# Minibinder mutants against PncC

The target is the nicotinamide-nucleotide amidohydrolase PncC from Alphaproteobacteria.

Target sequence: MPSYKKIINELIKRNFSISVAESCSGGQLSSTITKVSGVSKIFNMGIITYSNQAKSKLLKVPISKIIKHGAVSKEVALSMVLNLAKLSKSKICISTTGISGPSGGSKNKPVGLVYIGIKFNKQVFVVKNIFIGDRKKIQNDTVNCALQTIKELI

Starting binder sequence: MSRGEREFFPFLPDDEGALLEQLGIFQRKLARALAEPNQEIVERAVRAAIAEIEAALRRVRRASR

This is the structural model for those sequences.
Amino acid sequence: MPSYKKIINELIKRNFSISVAESCSGGQLSSTITKVSGVSKIFNMGIITYSNQAKSKLLKVPISKIIKHGAVSKEVALSMVLNLAKLSKSKICISTTGISGPSGGSKNKPVGLVYIGIKFNKQVFVVKNIFIGDRKKIQNDTVNCALQTIKELI
Amino acid sequence: MSRGEREFFPFLPDDEGALLEQLGIFQRKLARALAEPNQEIVERAVRAAIAEIEAALRRVRRASR
Repeated sequence: MPSYKKIINELIKRNFSISVAESCSGGQLSSTITKVSGVSKIFNMGIITYSNQAKSKLLKVPISKIIKHGAVSKEVALSMVLNLAKLSKSKICISTTGISGPSGGSKNKPVGLVYIGIKFNKQVFVVKNIFIGDRKKIQNDTVNCALQTIKELI
Repeated sequence: MSRGEREFFPFLPDDEGALLEQLGIFQRKLARALAEPNQEIVERAVRAAIAEIEAALRRVRRASR
């Protein structure tokens, strides 16, 4: 059984609701979650806030925070996941923002840089990664890292 | 050439109970990383997060005197 199926089935068994806010992962986290039969019991929403405007408009991430830190930052990942938690009232919330490439990187923010925001009850943190590989691998690693992090919390 | 990197940024509330819960989470992550081969990047990142949480605990305890 693929590891994501085990993780999602455990969430269903425990009735732990989950919502996600995706930027760089482009809907792949939502798609992976929804492959599991019975997931409608616990999956509330997946929001794809791919542009800065979408982050502000749909998740109410302050524009000033995006200007100050950039969309790919721990501050924006945190704002996304906290605001998703307020909106969805899910027990588990995940946010993703990063640079999947092949372009869009810089010296200080290279291709492969991904921030993942996590909220589970009172536990809140951001995971910073610099994943190695092409666009497809970086997106896949983002999804796997997010789900593995949830596995370790439950 | 790119290389893998990982870092954890725990949310650091001014509440000793919440900090102790977070410390427990990261201690379990450390134990898991130590039990598996080739986890040096994860180990380093988790140890840094633990140090941040412990520093926050000292500040909260000092402030409560």

All structures and effects below come from comparing computer predictions, and none has been measured.

## The binder's strand and the loop before it

Q: What does E5Q, early in the binder's strand, do to the starting design?

A: Predicted affinity is about the same, so the starting design remains the parent, the best design so far on which each mutant is built. Glu5 lies against target Ile130 and pairs with its backbone, whereas Gln5 only grazes target Lys128 and Asn129. Binder Lys29 gains contact with target Phe125, which may compensate.

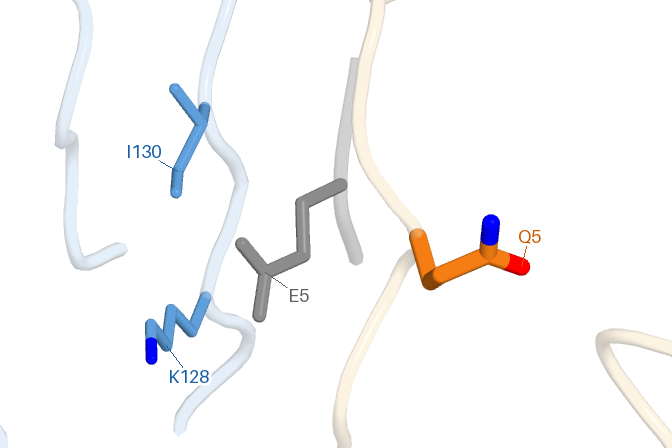
E5Q is shown with the old side chain in gray, the new one in orange, and target Lys128 and Ile130 in blue. Here and below, any dashes link polar atoms that lie close in one sampled model; a bond that most other predictions lack is treated as absent in the text.

Q: How does F9E, farther along the strand, compare with the parent?

A: It is expected to be a weaker binder and is dropped. Phe9 rests on target Lys74, Val126 and Lys128. Glu9 keeps the lysine contacts and the backbone hydrogen bond to Val126 but no longer packs against that valine. Despite the nearby positive charges, this spot seems to prefer a nonpolar side chain.

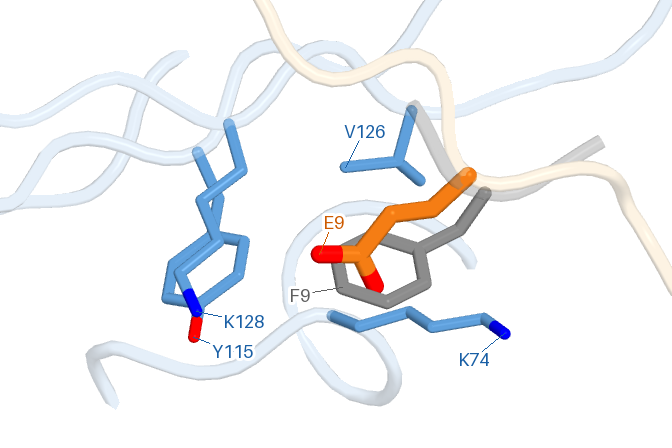
F9E is shown among target Lys74, Tyr115, Val126 and Lys128.

Q: What happens with F11V, at the strand's far end?

A: Predicted affinity falls sharply, and the parent stays. Phe11 packs against target Val124 and pairs with its backbone. The mutant cannot be placed reliably on the target, so its contacts offer no explanation.

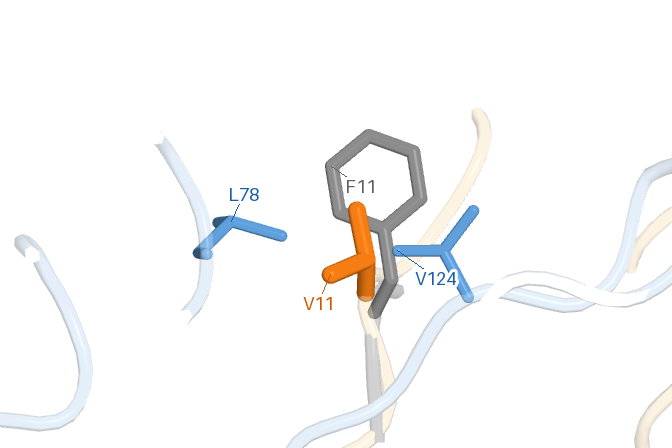
F11V appears beside target Leu78 and Val124.

Q: How does the strand respond to R6T+F9R+F11M?

A: The result is a large predicted loss, and none of the mutations is kept. In the parent, Arg6 touches target Val127 and hydrogen-bonds to Asn129, while Phe9 and Phe11 cover target Val126 and Val124. The mutant has no dependable binding mode. Arg9 might be repelled by target Lys74 and Lys128, but its effect cannot be separated from the others.

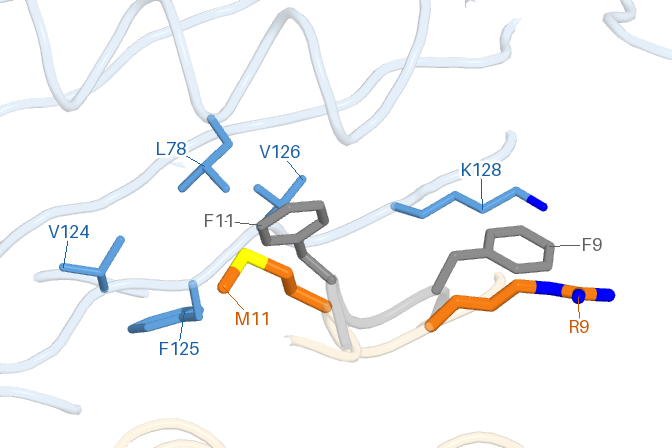
F9R and F11M are shown near target Leu78, Val124, Val126 and Lys128, with the old binder overlaid on the new pose.

Q: What is the effect of a nonpolar side chain at position 5, in E5V?

A: There is no clear predicted change, and Glu5 stays. Val5 loses the packing and backbone bond to target Ile130 and merely brushes that stretch of strand. Together with E5Q, this suggests that the contacts of position 5 matter little in this parent.

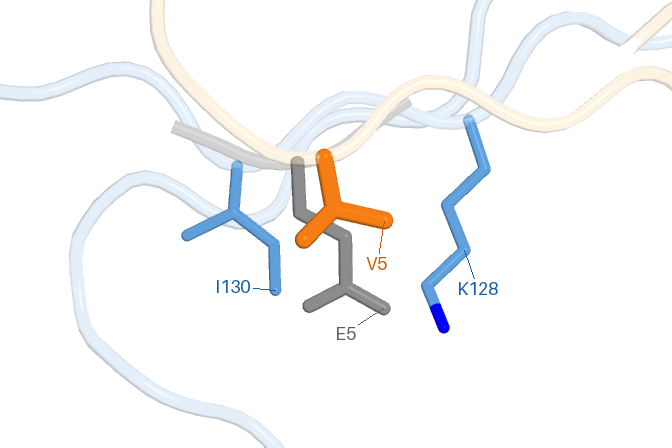
E5V is drawn with target Lys128 and Ile130.

Q: Where does F8T, in the middle of the strand, leave the design?

A: Predicted affinity falls, so Phe8 is retained. Its ring lies on target Val127, while the smaller Thr8 touches target Phe125 instead. Binder Arg6 gains a salt bridge to target Glu152, yet the mutant still trails. Threonine generally suits strands, so lost aromatic packing is a plausible cause.

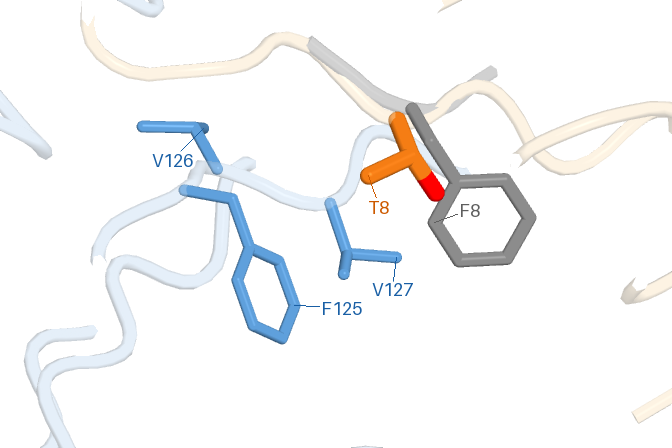
F8T is shown against target Phe125, Val126 and Val127.

Q: What comes of R3F, in the loop leading into the strand?

A: Predicted affinity holds steady, and the mutation is not adopted. Arg3 hardly reaches target Ile132, whereas Phe3 settles against Asn144 and Cys145 on a target helix. Binder Glu5 meanwhile loses its packing on target Ile130, so gains and losses may cancel.

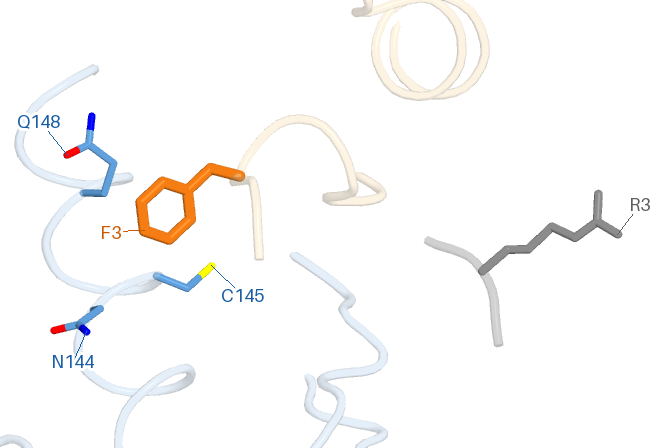
R3F is shown near target Asn144, Cys145 and Gln148, with the old binder superimposed on the new pose.

## The binder's helix and the neighboring strand

Q: How does Q22M, in the binder's first helix, fare?

A: It is expected to be a stronger binder and becomes the parent. Gln22 hydrogen-bonds to the backbone of target Val124, while Met22 packs against target Gln123 and Phe125. The backbone of binder Ala18 gains a hydrogen bond to Gln123, although binder Glu7 loses its salt bridge to target Lys128. A flexible, nonpolar side chain appears to suit this patch better than an amide.

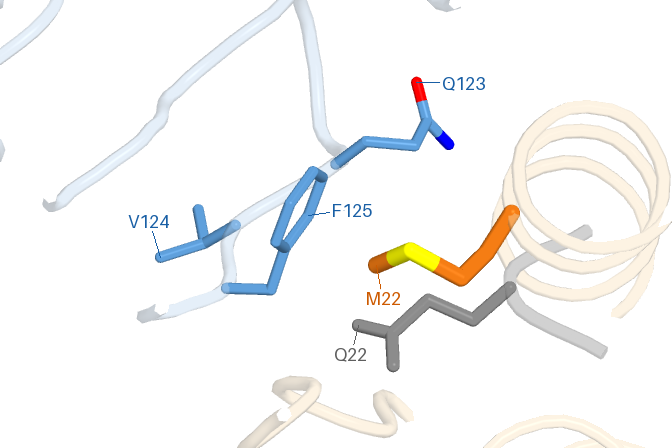
Q22M is drawn beside target Gln123, Val124 and Phe125.

Q: With Met22 in place, what does E7Q+I25R+R28Y do?

A: It brings a steep predicted loss and is discarded. In the parent, Glu7 pairs with the backbone of target Lys128, Ile25 sits against target Gln123 and Leu153, and Arg28 hydrogen-bonds to the backbone of target Glu152. The mutant's placement is uncertain. Putting a charge beside Leu153 could be costly, though no mutant tests I25R alone.

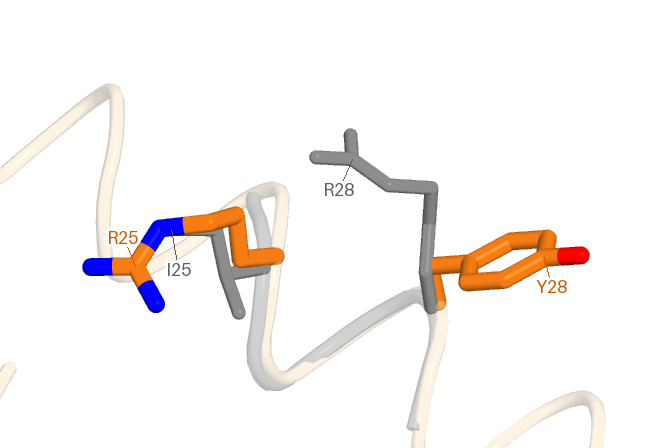
I25R and R28Y are shown with the old binder laid over the new pose and no target residue near enough to draw.

Q: What is the outcome of E7D+F26D+R32K, spanning strand and helix?

A: This mutant is expected to be a far weaker binder, and the parent stands. Before the change, Glu7 pairs with target Lys128, Phe26 meets target Phe125, and Arg32 lies near the like charge of target Lys151. No trustworthy complex emerges afterward. Aspartate is a poor partner for an aromatic ring and a poor strand former, so either new aspartate could contribute.

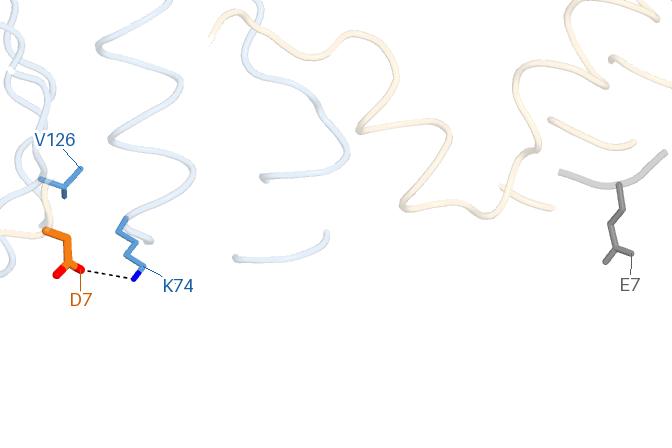
E7D is shown with target Lys74 and Val126, with the old binder overlaid on the new pose.

Q: How does F9M+A18T+K29G compare?

A: Predicted affinity drops a long way, and the set is rejected. The parent's Phe9 covers target Val126, its Ala18 fits against target Lys122, and its Lys29 touches target Phe125 and forms a salt bridge with Glu152. The mutant finds no convincing fit. Glycine removes that side chain and may loosen the helix, but the other mutations could share the blame.

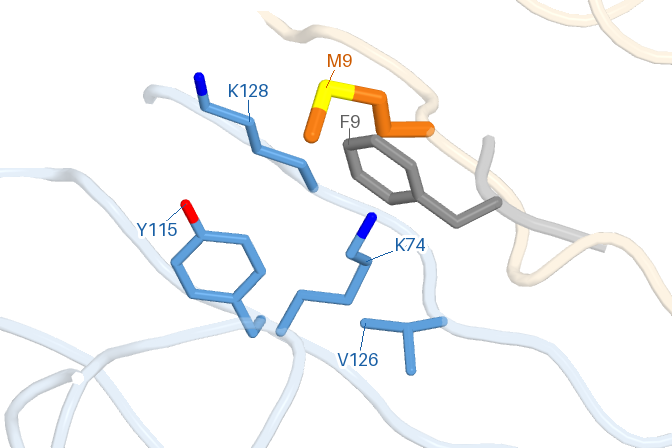
F9M appears among target Lys74, Tyr115, Val126 and Lys128.

Q: What does the helix mutation K29F do by itself?

A: It gives a large predicted loss, so Lys29 stays. Lysine offers a hydrocarbon stem to target Phe125 and a charged tip to target Glu152, and phenylalanine cannot supply the charge. The lost salt bridge or the ring's bulk may be responsible, though the modelled complex is too uncertain to tell.

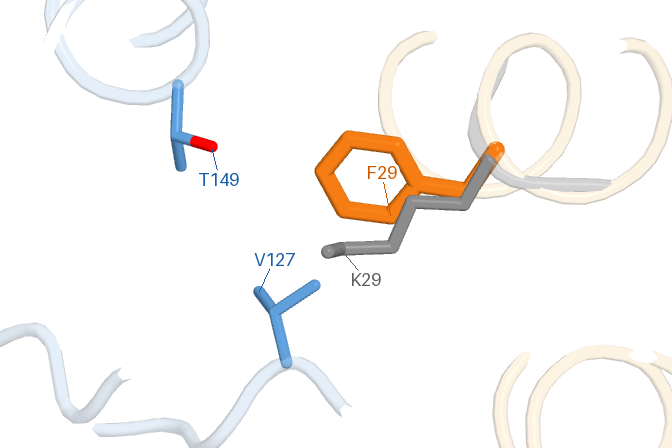
K29F is shown near target Val127 and Thr149, with the old binder superimposed on the new pose.

## The paired strands

Q: What does F11V do in the parent that carries Met22?

A: Predicted affinity rises sharply, and this mutant becomes the parent. Val11 keeps the packing and backbone bond that Phe11 makes with target Val124 and adds contact with target Leu78, while binder Met22 loses touch with target Phe125. A compact, branched side chain may fit well here. Yet the same mutation is a large predicted loss alongside Gln22, so its value depends on position 22 in a way the contacts do not explain.

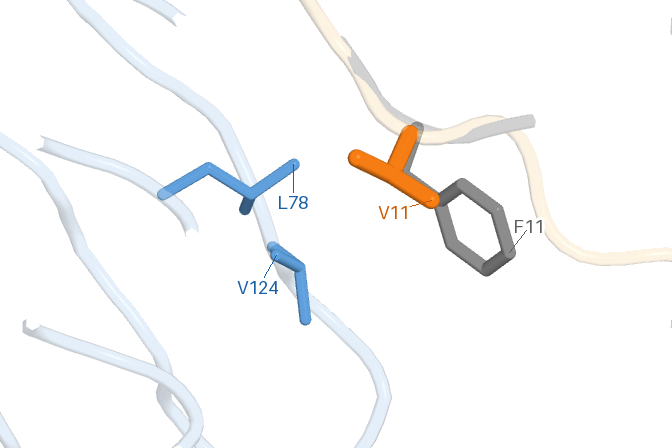
F11V is drawn with target Leu78 and Val124.

Q: What follows when V11L lengthens that side chain?

A: The mutant is expected to be a weaker binder, and Val11 is kept. Leu11 still packs and pairs with target Val124 but gives up the contact with target Leu78. Both side chains are nonpolar, so shape, or valine's greater preference for strands, probably makes the difference in this parent.

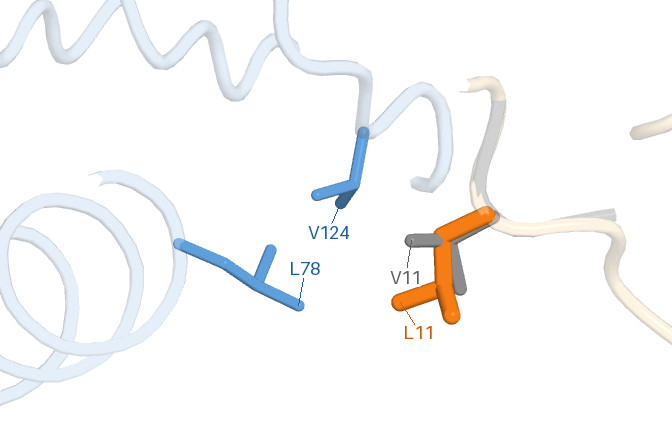
V11L is shown next to target Leu78 and Val124.

Q: How does R6Q+F8Y+P10L, along one face of the strand, turn out?

A: It is a predicted gain, and all three mutations pass into the parent. Arg6, which by now pairs with target Lys128 and touches Ile130, gives way to a glutamine that lies on target Val127 and hydrogen-bonds to Asn129. Tyr8 keeps Phe8's contact with Val127 and adds target Phe125, and Leu10 packs against Phe125, which Pro10 only skims.

Elsewhere, binder Met1 reaches target Asn144 and Cys145, and binder Ser2 pairs with target Ile132. Fuller coverage of Phe125 and removal of a proline from the strand may both help, but no single mutation can be credited.

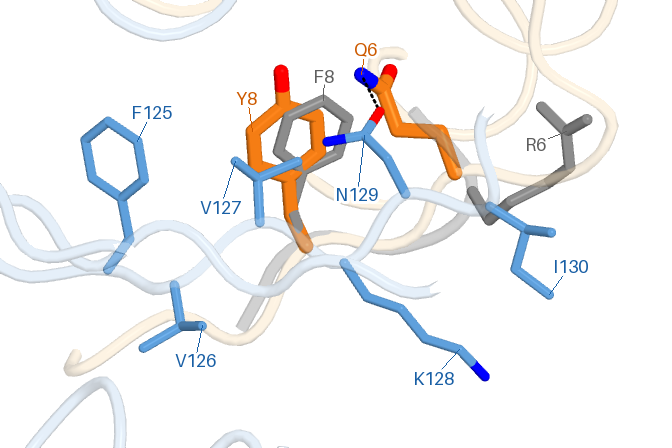
R6Q and F8Y are shown along the target strand from Phe125 to Ile130.

## The helix-to-helix edge

Q: What is the effect of R32F, farther along the binder's helix?

A: Predicted affinity is essentially unchanged, and Arg32 stays. In this parent it touches target Gln148 and forms a salt bridge with Glu152. Phe32 instead lies against target Lys151 and Glu152, while binder Lys29 loses a hydrogen bond to target Thr149. The new packing may roughly balance the lost polar contacts.

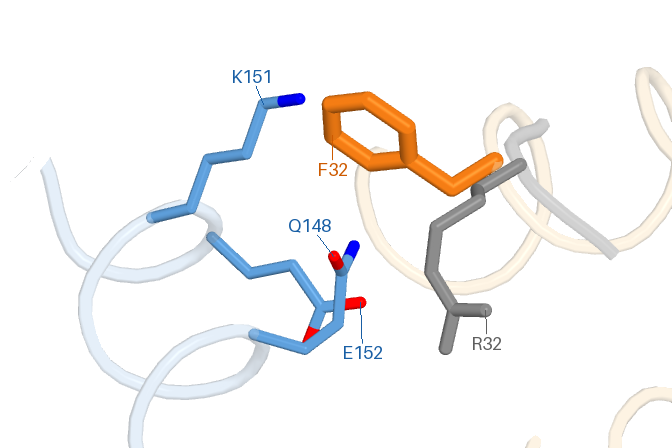
R32F is drawn with target Gln148, Lys151 and Glu152.

## The interface as a whole

The best design carries R6Q+F8Y+P10L+F11V+Q22M. Its interface is modelled with confidence, and it is expected to be a far stronger binder than the starting design.

Final binder sequence: MSRGEQEYFLVLPDDEGALLEMLGIFQRKLARALAEPNQEIVERAVRAAIAEIEAALRRVRRASR

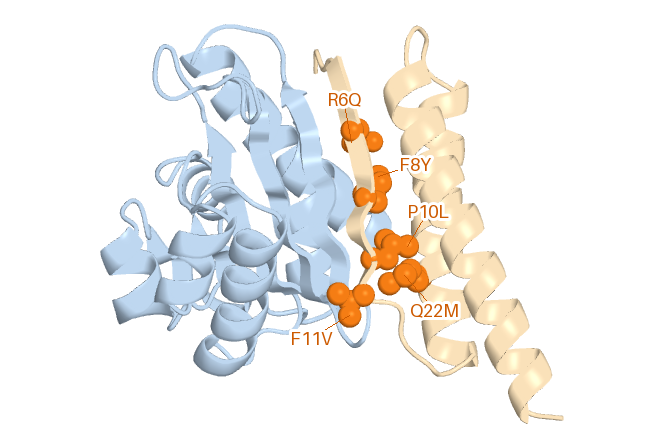
The final complex shows the target in pale blue and the binder in pale orange, with side chains that differ from the start as orange spheres.

The predictions favor a binder strand that pairs with the target's backbone from Val124 to Ile130 and covers its nonpolar side chains. On the binder, that means aromatic residues at positions 8 and 9, with Gln6, Tyr8 and Leu10 favored as a set. Valine is preferred at position 11, beside target Leu78, provided that Met22 is present.

In the binder's helix, the predictions favor methionine at position 22 against target Gln123, and lysine at position 29 spanning target Phe125 and Glu152. Nonpolar Ile25 and Phe26 also look worth keeping, although they are changed only in combinations. Binder positions 3, 5 and 32 tolerate the replacements tried. The changes to avoid are glutamate at position 9, threonine at 8, leucine in place of Val11, and loss of the lysine at 29.